Interviewer: The target is the RTX toxin-activating lysine-acyltransferase from Vibrio: MTLSSQKELSSRGTTSSQNTVSNSINDIYYKLGCVIAILSHNNKEIDITQFDVLNKILPAIRMDNIFVCFNKNNHPVAFFIWKKVDLDTPETVVSALTNWHHYLGWKEGEHYLVTHFVSNSECKIDSVKKFMASAFFPGDIISYLGKKGNIKVREVSHVS

The starting antibody Fv, numbered sequentially along each chain, is: VH: EVQLVESGGGLVQPGGSLRLSCAASGFTLSKYSMSWVRQAPGKGLEWVANIYRKDGSTYYLDSLKGRFTISRDNAKNSLYLQMNSLRAEDTAVYYCARDPTLTTVRGHPWGQGTLVTVSS VL: DIQMTQSPSSLSASVGDRVTITCRASQGLPNFVAWYQQKPGKAPKLLLYAADNLLSGVPSRFSGSGSGTDFTLTISSLQPEDFATYYCQQNLKGRYTFGQGTKVEIK

Here is the predicted structure of the unmutated complex.
Amino acid sequence: MTLSSQKELSSRGTTSSQNTVSNSINDIYYKLGCVIAILSHNNKEIDITQFDVLNKILPAIRMDNIFVCFNKNNHPVAFFIWKKVDLDTPETVVSALTNWHHYLGWKEGEHYLVTHFVSNSECKIDSVKKFMASAFFPGDIISYLGKKGNIKVREVSHVS
Amino acid sequence: EVQLVESGGGLVQPGGSLRLSCAASGFTLSKYSMSWVRQAPGKGLEWVANIYRKDGSTYYLDSLKGRFTISRDNAKNSLYLQMNSLRAEDTAVYYCARDPTLTTVRGHPWGQGTLVTVSS
Amino acid sequence: DIQMTQSPSSLSASVGDRVTITCRASQGLPNFVAWYQQKPGKAPKLLLYAADNLLSGVPSRFSGSGSGTDFTLTISSLQPEDFATYYCQQNLKGRYTFGQGTKVEIK
Repeated sequence: MTLSSQKELSSRGTTSSQNTVSNSINDIYYKLGCVIAILSHNNKEIDITQFDVLNKILPAIRMDNIFVCFNKNNHPVAFFIWKKVDLDTPETVVSALTNWHHYLGWKEGEHYLVTHFVSNSECKIDSVKKFMASAFFPGDIISYLGKKGNIKVREVSHVS
Repeated sequence: EVQLVESGGGLVQPGGSLRLSCAASGFTLSKYSMSWVRQAPGKGLEWVANIYRKDGSTYYLDSLKGRFTISRDNAKNSLYLQMNSLRAEDTAVYYCARDPTLTTVRGHPWGQGTLVTVSS
Repeated sequence: DIQMTQSPSSLSASVGDRVTITCRASQGLPNFVAWYQQKPGKAPKLLLYAADNLLSGVPSRFSGSGSGTDFTLTISSLQPEDFATYYCQQNLKGRYTFGQGTKVEIK
């Protein structure tokens, strides 16, 4: 339920249209289409450029480091992008914020950094709940970018 | 309970050597960057050395490079400071500390310190 | 090594006062600055990390700010237990340099 309908998860999944973690061209274009739909709905509120889509979001889709939320009618309403990186020094933070095209910048750390969250305004709280419940366990530590580019830290709380 | 306990301090003559130990309990030491910090009597805190959790890279206060060596033993969950060619100015309480990071949401343990006195 | 210069080196204040301690770096820094409190005979205690993140269990009267070269610790209403020495600390390239300390004393 959290990523997609039961039907979608069992037959092709939200992160992949197949039952494996595959980055097929079809899955990439499907997720990109979802992202573009969400960005188009929210374009006045969002400072995400064509450069960001091509150089940050598309690599995230290829690495399967994206979570898309859908409404009851299976329309995409939010997406989250994260990296699993090291954030324990200024140097590792710089690397995490600048390395978008190498798999080490996505998978080879111990800390979660949410780099993008875009949501239709009416779905924001529900989308955050779905993402947190699907991707993390209570007690996990996540970081995210604040509006001024500063990094904020949050511990995942128990939801049930 | 998370704890750091230093040992190995004492009186040593100038030019001598000491090896400080820091035993960690309640957490896996190798998952964190660790430092030695010293404080001379009546003076402020001075960072001495650091070992980075992931690759074991070491960093030192420039004036101590070549004389002091930080190391860890993951099997014993312990941090060490080998101090050679000691001088009177090295007299201080030596603390073992887990480094603060962006992921520091809870406590940041320091040991209680071990006194090193370098005098004739 | 990077220099961290705290100001003032000491101050006298009364309970209820607003206290501000500053720390200036010799180079521009990310906001990887920590603030510590130390009482005589005790190990330092972390108050703030990443310039403005308050550690769990630290009273909300403590706050931090700053970026670049200038960082500030503020105690909005000084309490009797806050009389101590305060240190800033930065991390750049694995070097955890401390400021010289600021002693906060009863007036």

Designer: All structures and outcomes here are computed predictions, untested by experiment.

Interviewer: What does VH Ser33Asn + VH Arg106Tyr + VL Asp52Trp do?

Designer: It scores below the starting design, our baseline. VH Arg106 forms a salt bridge with target Glu155, which tyrosine cannot do, while the other two original residues make little or no contact. The candidate has no reliable pose, so lost charge is only a possible cause.

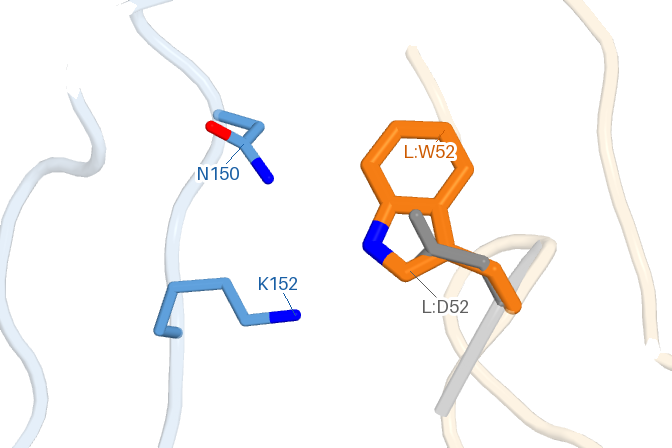
VL Asp52Trp is overlaid on the earlier pose near target Asn150 and Lys152, with the old side chain gray, the new orange and target residues blue. The close-ups each come from a single predicted structure, whose polar contacts are dashed; the text follows the consensus of the predictions, so the two can differ.

Interviewer: And VH Arg106Lys + VL Leu92Asp?

Designer: The modelled interface deteriorates, and the new contacts are uncertain. Lysine keeps the charge but has less reach toward target Glu155. Aspartate might also repel target Glu91, which VL Leu92 only grazes.

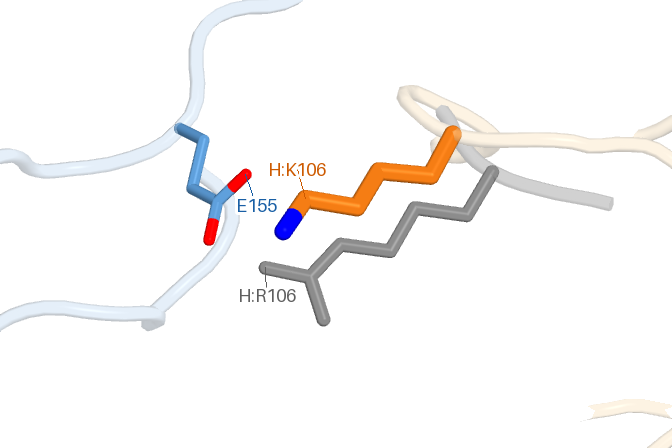
VH Arg106Lys is shown with target Glu155.

Interviewer: How about VH Ser33Asn + VH Lys54Asn?

Designer: That scores below the baseline. VH Lys54 rests against target Asp86 and pairs with its charge. Neutral asparagine gives up that attraction, a plausible cost, though no dependable structure confirms it.

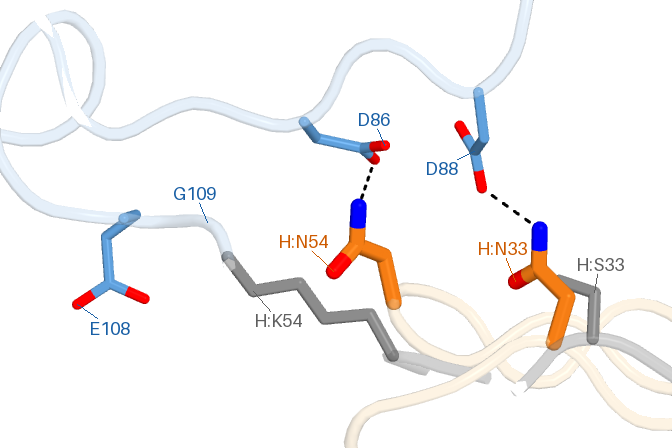
VH Lys54Asn and VH Ser33Asn appear with target Asp86 and Asp88.

Interviewer: What comes of VL Pro30Ala + VL Leu92Val?

Designer: It also scores below the baseline, with its placement unresolved. VL Pro30 lies against target Pro90, and alanine may sacrifice both contact surface and loop stiffness.

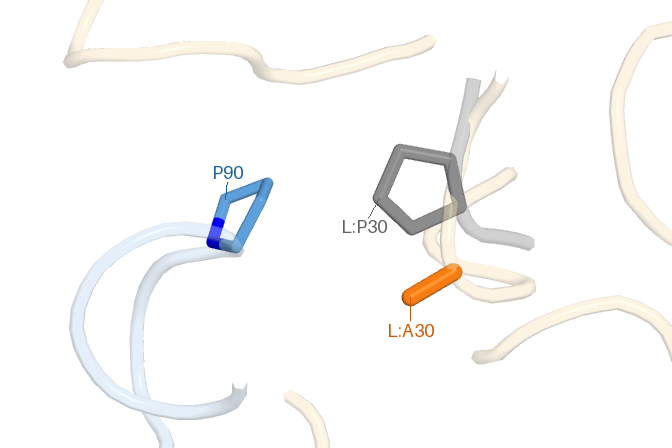
VL Pro30Ala is drawn beside target Pro90.

Interviewer: And VH Leu102Ile + VL Leu92Arg?

Designer: Again the modelled interface deteriorates. VH Leu102, in CDR-H3, sits against hydrophobic target Leu87 and Ile151. Isoleucine branches closer to the backbone and may fit poorly, but without a clear pose, arginine could equally be responsible.

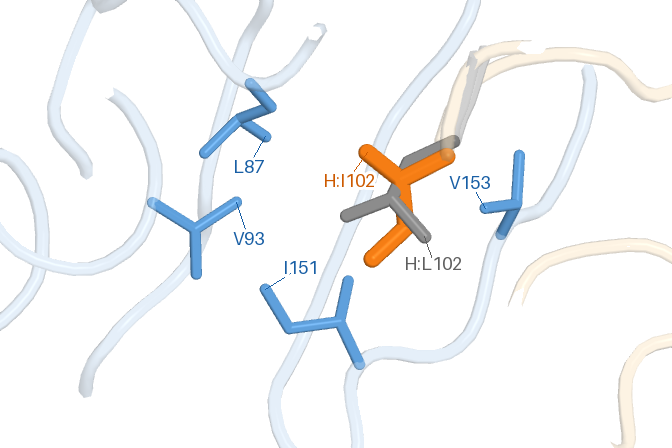
VH Leu102Ile appears among target Leu87, Val93, Ile151 and Val153.

Interviewer: What about VH Thr103Leu + VL Asn91Phe?

Designer: This pair scores above the baseline and replaces it. VH Leu103 keeps threonine's contacts with target His111 and Ile141 and adds Leu87 and Asp88. VL Phe91 meets target Pro90, as asparagine does. Extra nonpolar surface may help at either site. The pose shifts, giving VH Leu102 a backbone hydrogen bond with target Leu87, while VH Arg53 loses its salt bridge to target Glu110.

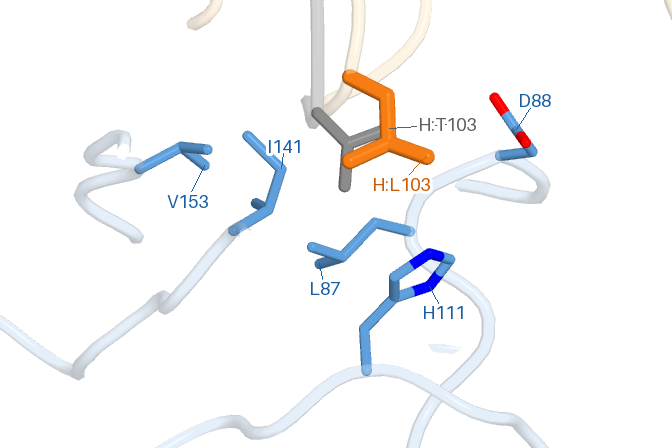
VH Thr103Leu is shown with target Leu87, Asp88, His111 and Ile141.

Interviewer: How does VH Arg53Lys + VH Leu102Val + VL Phe91Tyr fare?

Designer: It scores far below the new baseline and cannot be placed reliably. Lysine may disturb arginine's bonds to target Asp86 and Thr89, valine has less reach toward the hydrophobic patch, and tyrosine adds a hydroxyl to the ring facing target Pro90. Any could contribute.

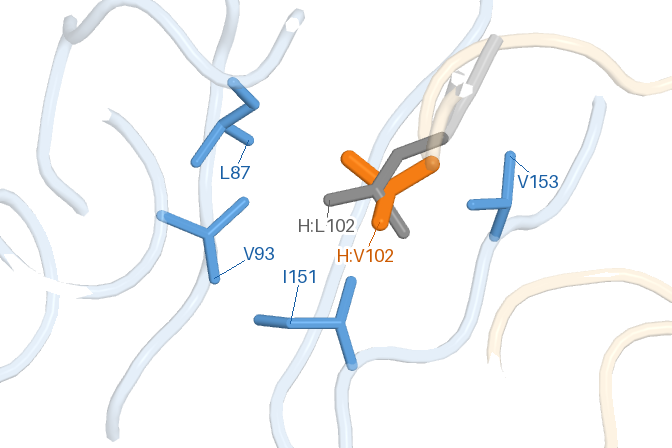
VH Leu102Val is drawn with target Leu87, Val93, Ile151 and Val153.

Interviewer: And VL Leu29Ile + VL Phe32Trp?

Designer: The modelled interface improves, and both substitutions join the baseline. In CDR-L1, VL Phe32 contacts target Pro90, Val94 and Ile151. As the pose shifts, tryptophan instead covers target Asp88, Thr89, Pro90 and Val93, so its broader ring seems to suit this loop and helix junction. VL position 29 makes no lasting contact either way, but could act indirectly.

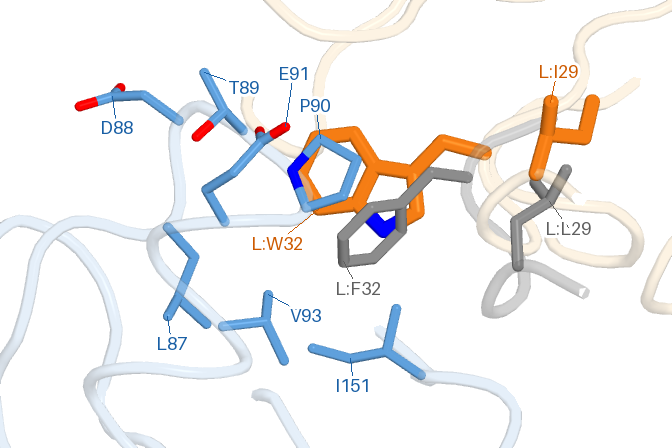
VL Phe32Trp and VL Leu29Ile appear with target Asp88, Thr89, Pro90 and Val93.

Interviewer: What happens with VH Ser33Trp + VH Thr101Ser?

Designer: The candidate scores far below the baseline. Tryptophan reaches target Asp88, whereas VH Ser33 has no consistent partner. At VH position 101, both side chains merely brush that aspartate. These contacts do not explain the drop.

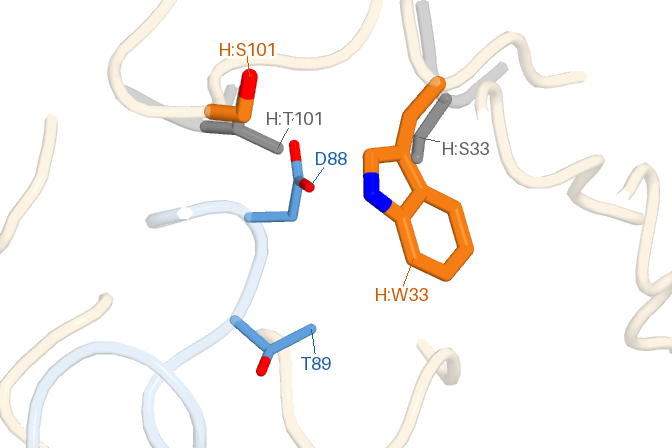
VH Ser33Trp and VH Thr101Ser are shown with target Asp88 and Thr89.

Interviewer: And VH Ser33Trp + VH Arg53His + VH Thr101Ser?

Designer: Here the modelled interface deteriorates sharply. Tryptophan hydrogen-bonds to the backbone of target Asp88 and leans on Thr89, but histidine loses arginine's salt bridges to target Asp86 and Asp88, simply resting against the latter. VH Ser101 has no stable contact. The lost charge pairing may contribute.

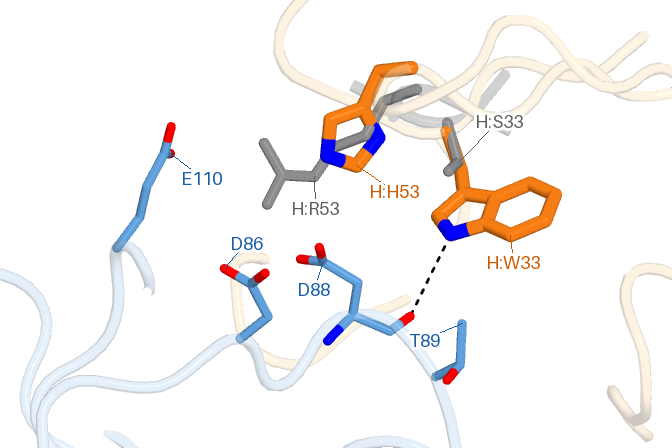
VH Arg53His and VH Ser33Trp appear with target Asp86, Asp88 and Thr89.

Interviewer: What about VH Leu103Phe + VH Val105Ile?

Designer: It scores far below the baseline, with no trustworthy pose. VH Leu103 contacts target Glu110, and VH Val105 nestles against target strand residues Ile141, Val153, Arg154 and Glu155. Both replacements are larger, which suggests crowding.

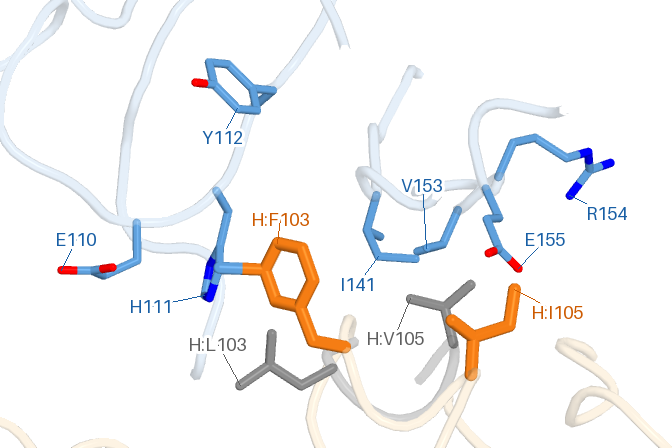
VH Val105Ile and VH Leu103Phe are drawn with target Glu110, His111, Ile141 and Val153.

Interviewer: How does VH Arg53His + VH Thr101Ser do?

Designer: This too scores far below the baseline. Mostly neutral histidine is probably a poor partner for target Asp86 and Asp88. The pose is uncertain here but defined when VH Trp33 accompanies the same pair, hinting that tryptophan helps settle it.

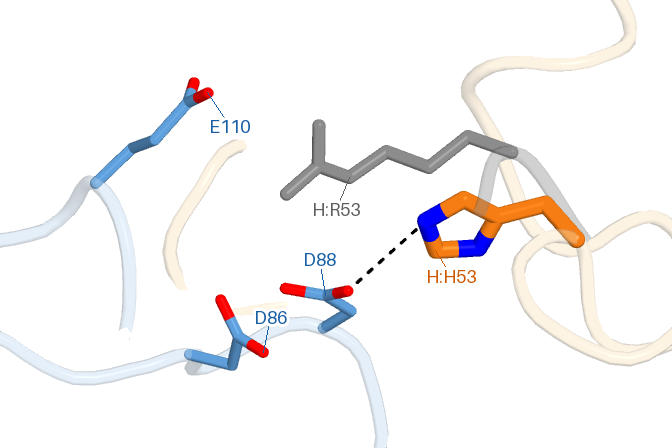
VH Arg53His is shown with target Asp86, Asp88 and Glu110.

Interviewer: And VH Tyr52Asn + VL Asn53Lys?

Designer: The modelled interface deteriorates greatly. VH Asn52 loses tyrosine's hydrogen bond and packing with target Asp88. VL Asn53 hydrogen-bonds to the backbone of target Ile151 and Val153, while lysine only skims Ile151. Two apparent anchors go together, so their costs cannot be separated.

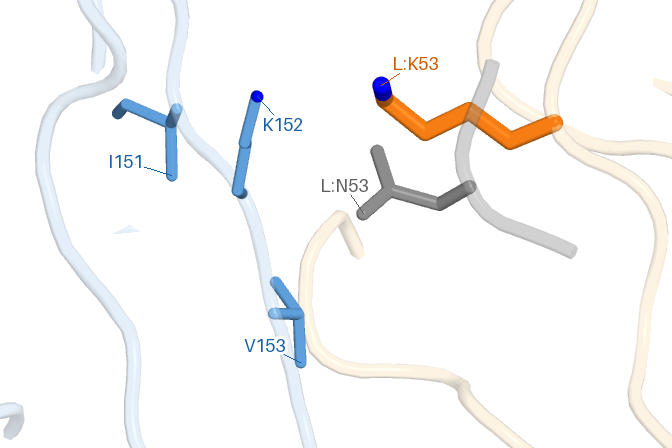
VL Asn53Lys appears beside target Ile151, Lys152 and Val153.

Interviewer: What does VH Tyr52Phe + VH Lys54Met + VH Leu102Ile give?

Designer: It scores far below the baseline, and its contacts are unresolved. It removes the hydroxyl that can bond to target Asp88 and the charge facing Asp86, and reshapes the side chain against target Leu87, Ile151 and Val153. Preserving size is apparently not enough.

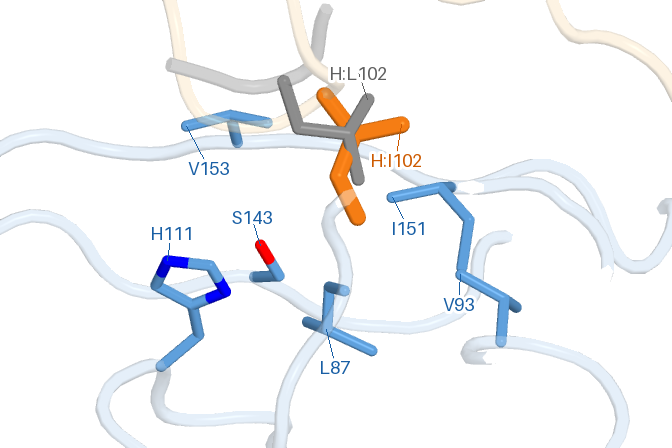
VH Leu102Ile is drawn among target Leu87, Ile151 and Val153.

Interviewer: And VH Ser33Trp + VL Ala51Val + VL Leu92Tyr?

Designer: The modelled interface improves, making this the baseline. Unlike serine, VH Trp33 hydrogen-bonds to the backbone of target Asp88 and lies against Thr89. VL Tyr92 makes fuller contact with target Glu91 than leucine does. VL position 51 still has no regular contact, though neighboring VL Asp52 gains a backbone hydrogen bond to target Lys152. No substitution earns sole credit, but the result casts suspicion on VH Thr101Ser in the earlier VH Trp33 candidates.

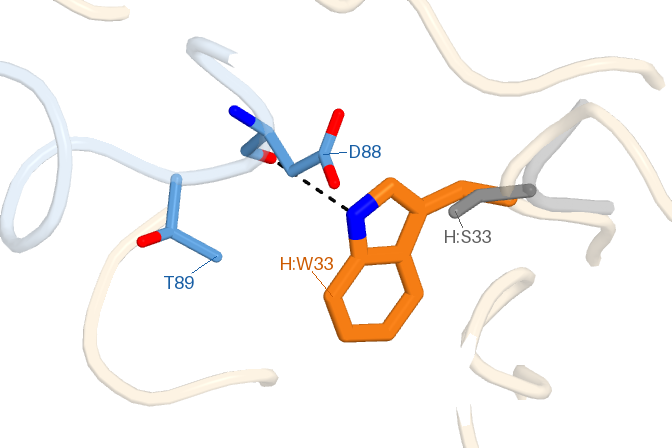
VH Ser33Trp is shown with target Asp88 and Thr89.

Interviewer: How about VH Leu102Asp + VL Asp52Ser + VL Phe91Glu?

Designer: That candidate scores far below the baseline, without a credible pose. Acids replace nonpolar side chains facing target Leu87, Ile151, Val153 and Pro90, where burying charge is probably costly. Serine also cannot keep the salt bridge from VL Asp52 to target Lys152.

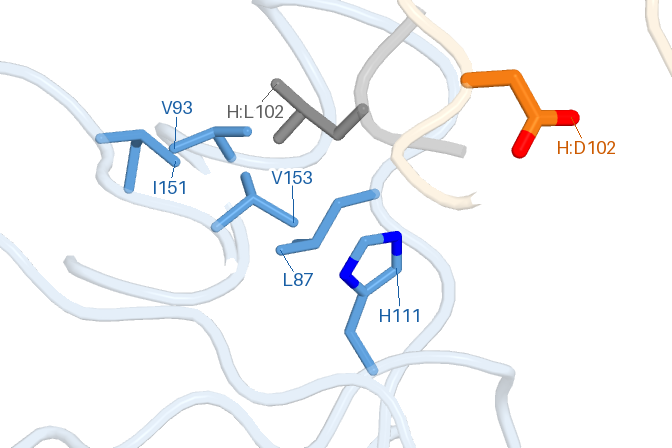
VH Leu102Asp is overlaid on the earlier pose near target Leu87, Ile151 and Val153.

Interviewer: And VH Trp33Asn + VL Asn53Trp?

Designer: The modelled interface deteriorates steeply. VH Asn33 hardly reaches target Asp88, and VL Trp53 trades hydrogen bonds to the target backbone for packing against Val153. VL Asp52 also loses hydrogen bonds to target Asn150 and Lys152. The new contacts seemingly cannot compensate.

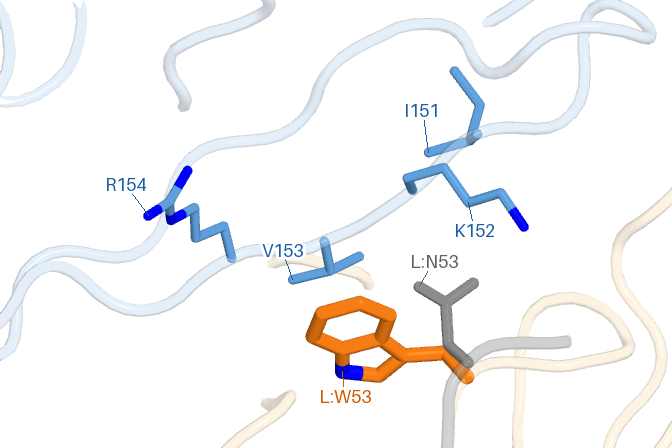
VL Asn53Trp appears with target Ile151, Lys152, Val153 and Arg154.

Interviewer: Which design comes out best overall?

Designer: The one carrying VH Ser33Trp + VH Thr103Leu + VL Leu29Ile + VL Phe32Trp + VL Ala51Val + VL Asn91Phe + VL Leu92Tyr. It scores far above the start, with moderate confidence in its predicted interface.

Its sequence is: VH: EVQLVESGGGLVQPGGSLRLSCAASGFTLSKYWMSWVRQAPGKGLEWVANIYRKDGSTYYLDSLKGRFTISRDNAKNSLYLQMNSLRAEDTAVYYCARDPTLLTVRGHPWGQGTLVTVSS VL: DIQMTQSPSSLSASVGDRVTITCRASQGIPNWVAWYQQKPGKAPKLLLYAVDNLLSGVPSRFSGSGSGTDFTLTISSLQPEDFATYYCQQFYKGRYTFGQGTKVEIK

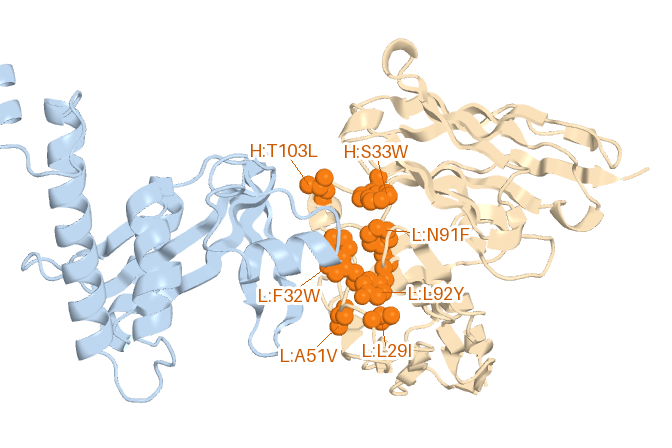
The whole final complex shows the target in pale blue and the binder in pale orange, with substituted side chains as orange spheres.

Interviewer: So what does this target want from a binder?

Designer: The predictions favor aromatic side chains around target residues 88 to 91, supplied by VH Trp33 and Tyr52 and by VL Trp32, Phe91 and Tyr92. They favor positive charge at VH Arg53 and Lys54, opposite the acidic target loop holding Asp86 and Asp88. Aliphatic VH Leu102, Leu103 and Val105 cover target Leu87 and the nearby strands, while short polar VL Asp52 and Asn53 bond along target residues 150 to 153.

The predictions argue against removing those charges or hydrogen bonds, replacing VH Leu102 or Thr101, enlarging VH Leu103 and Val105 together, or putting acids against nonpolar patches. Since every candidate combines substitutions, each single-position preference remains an inference.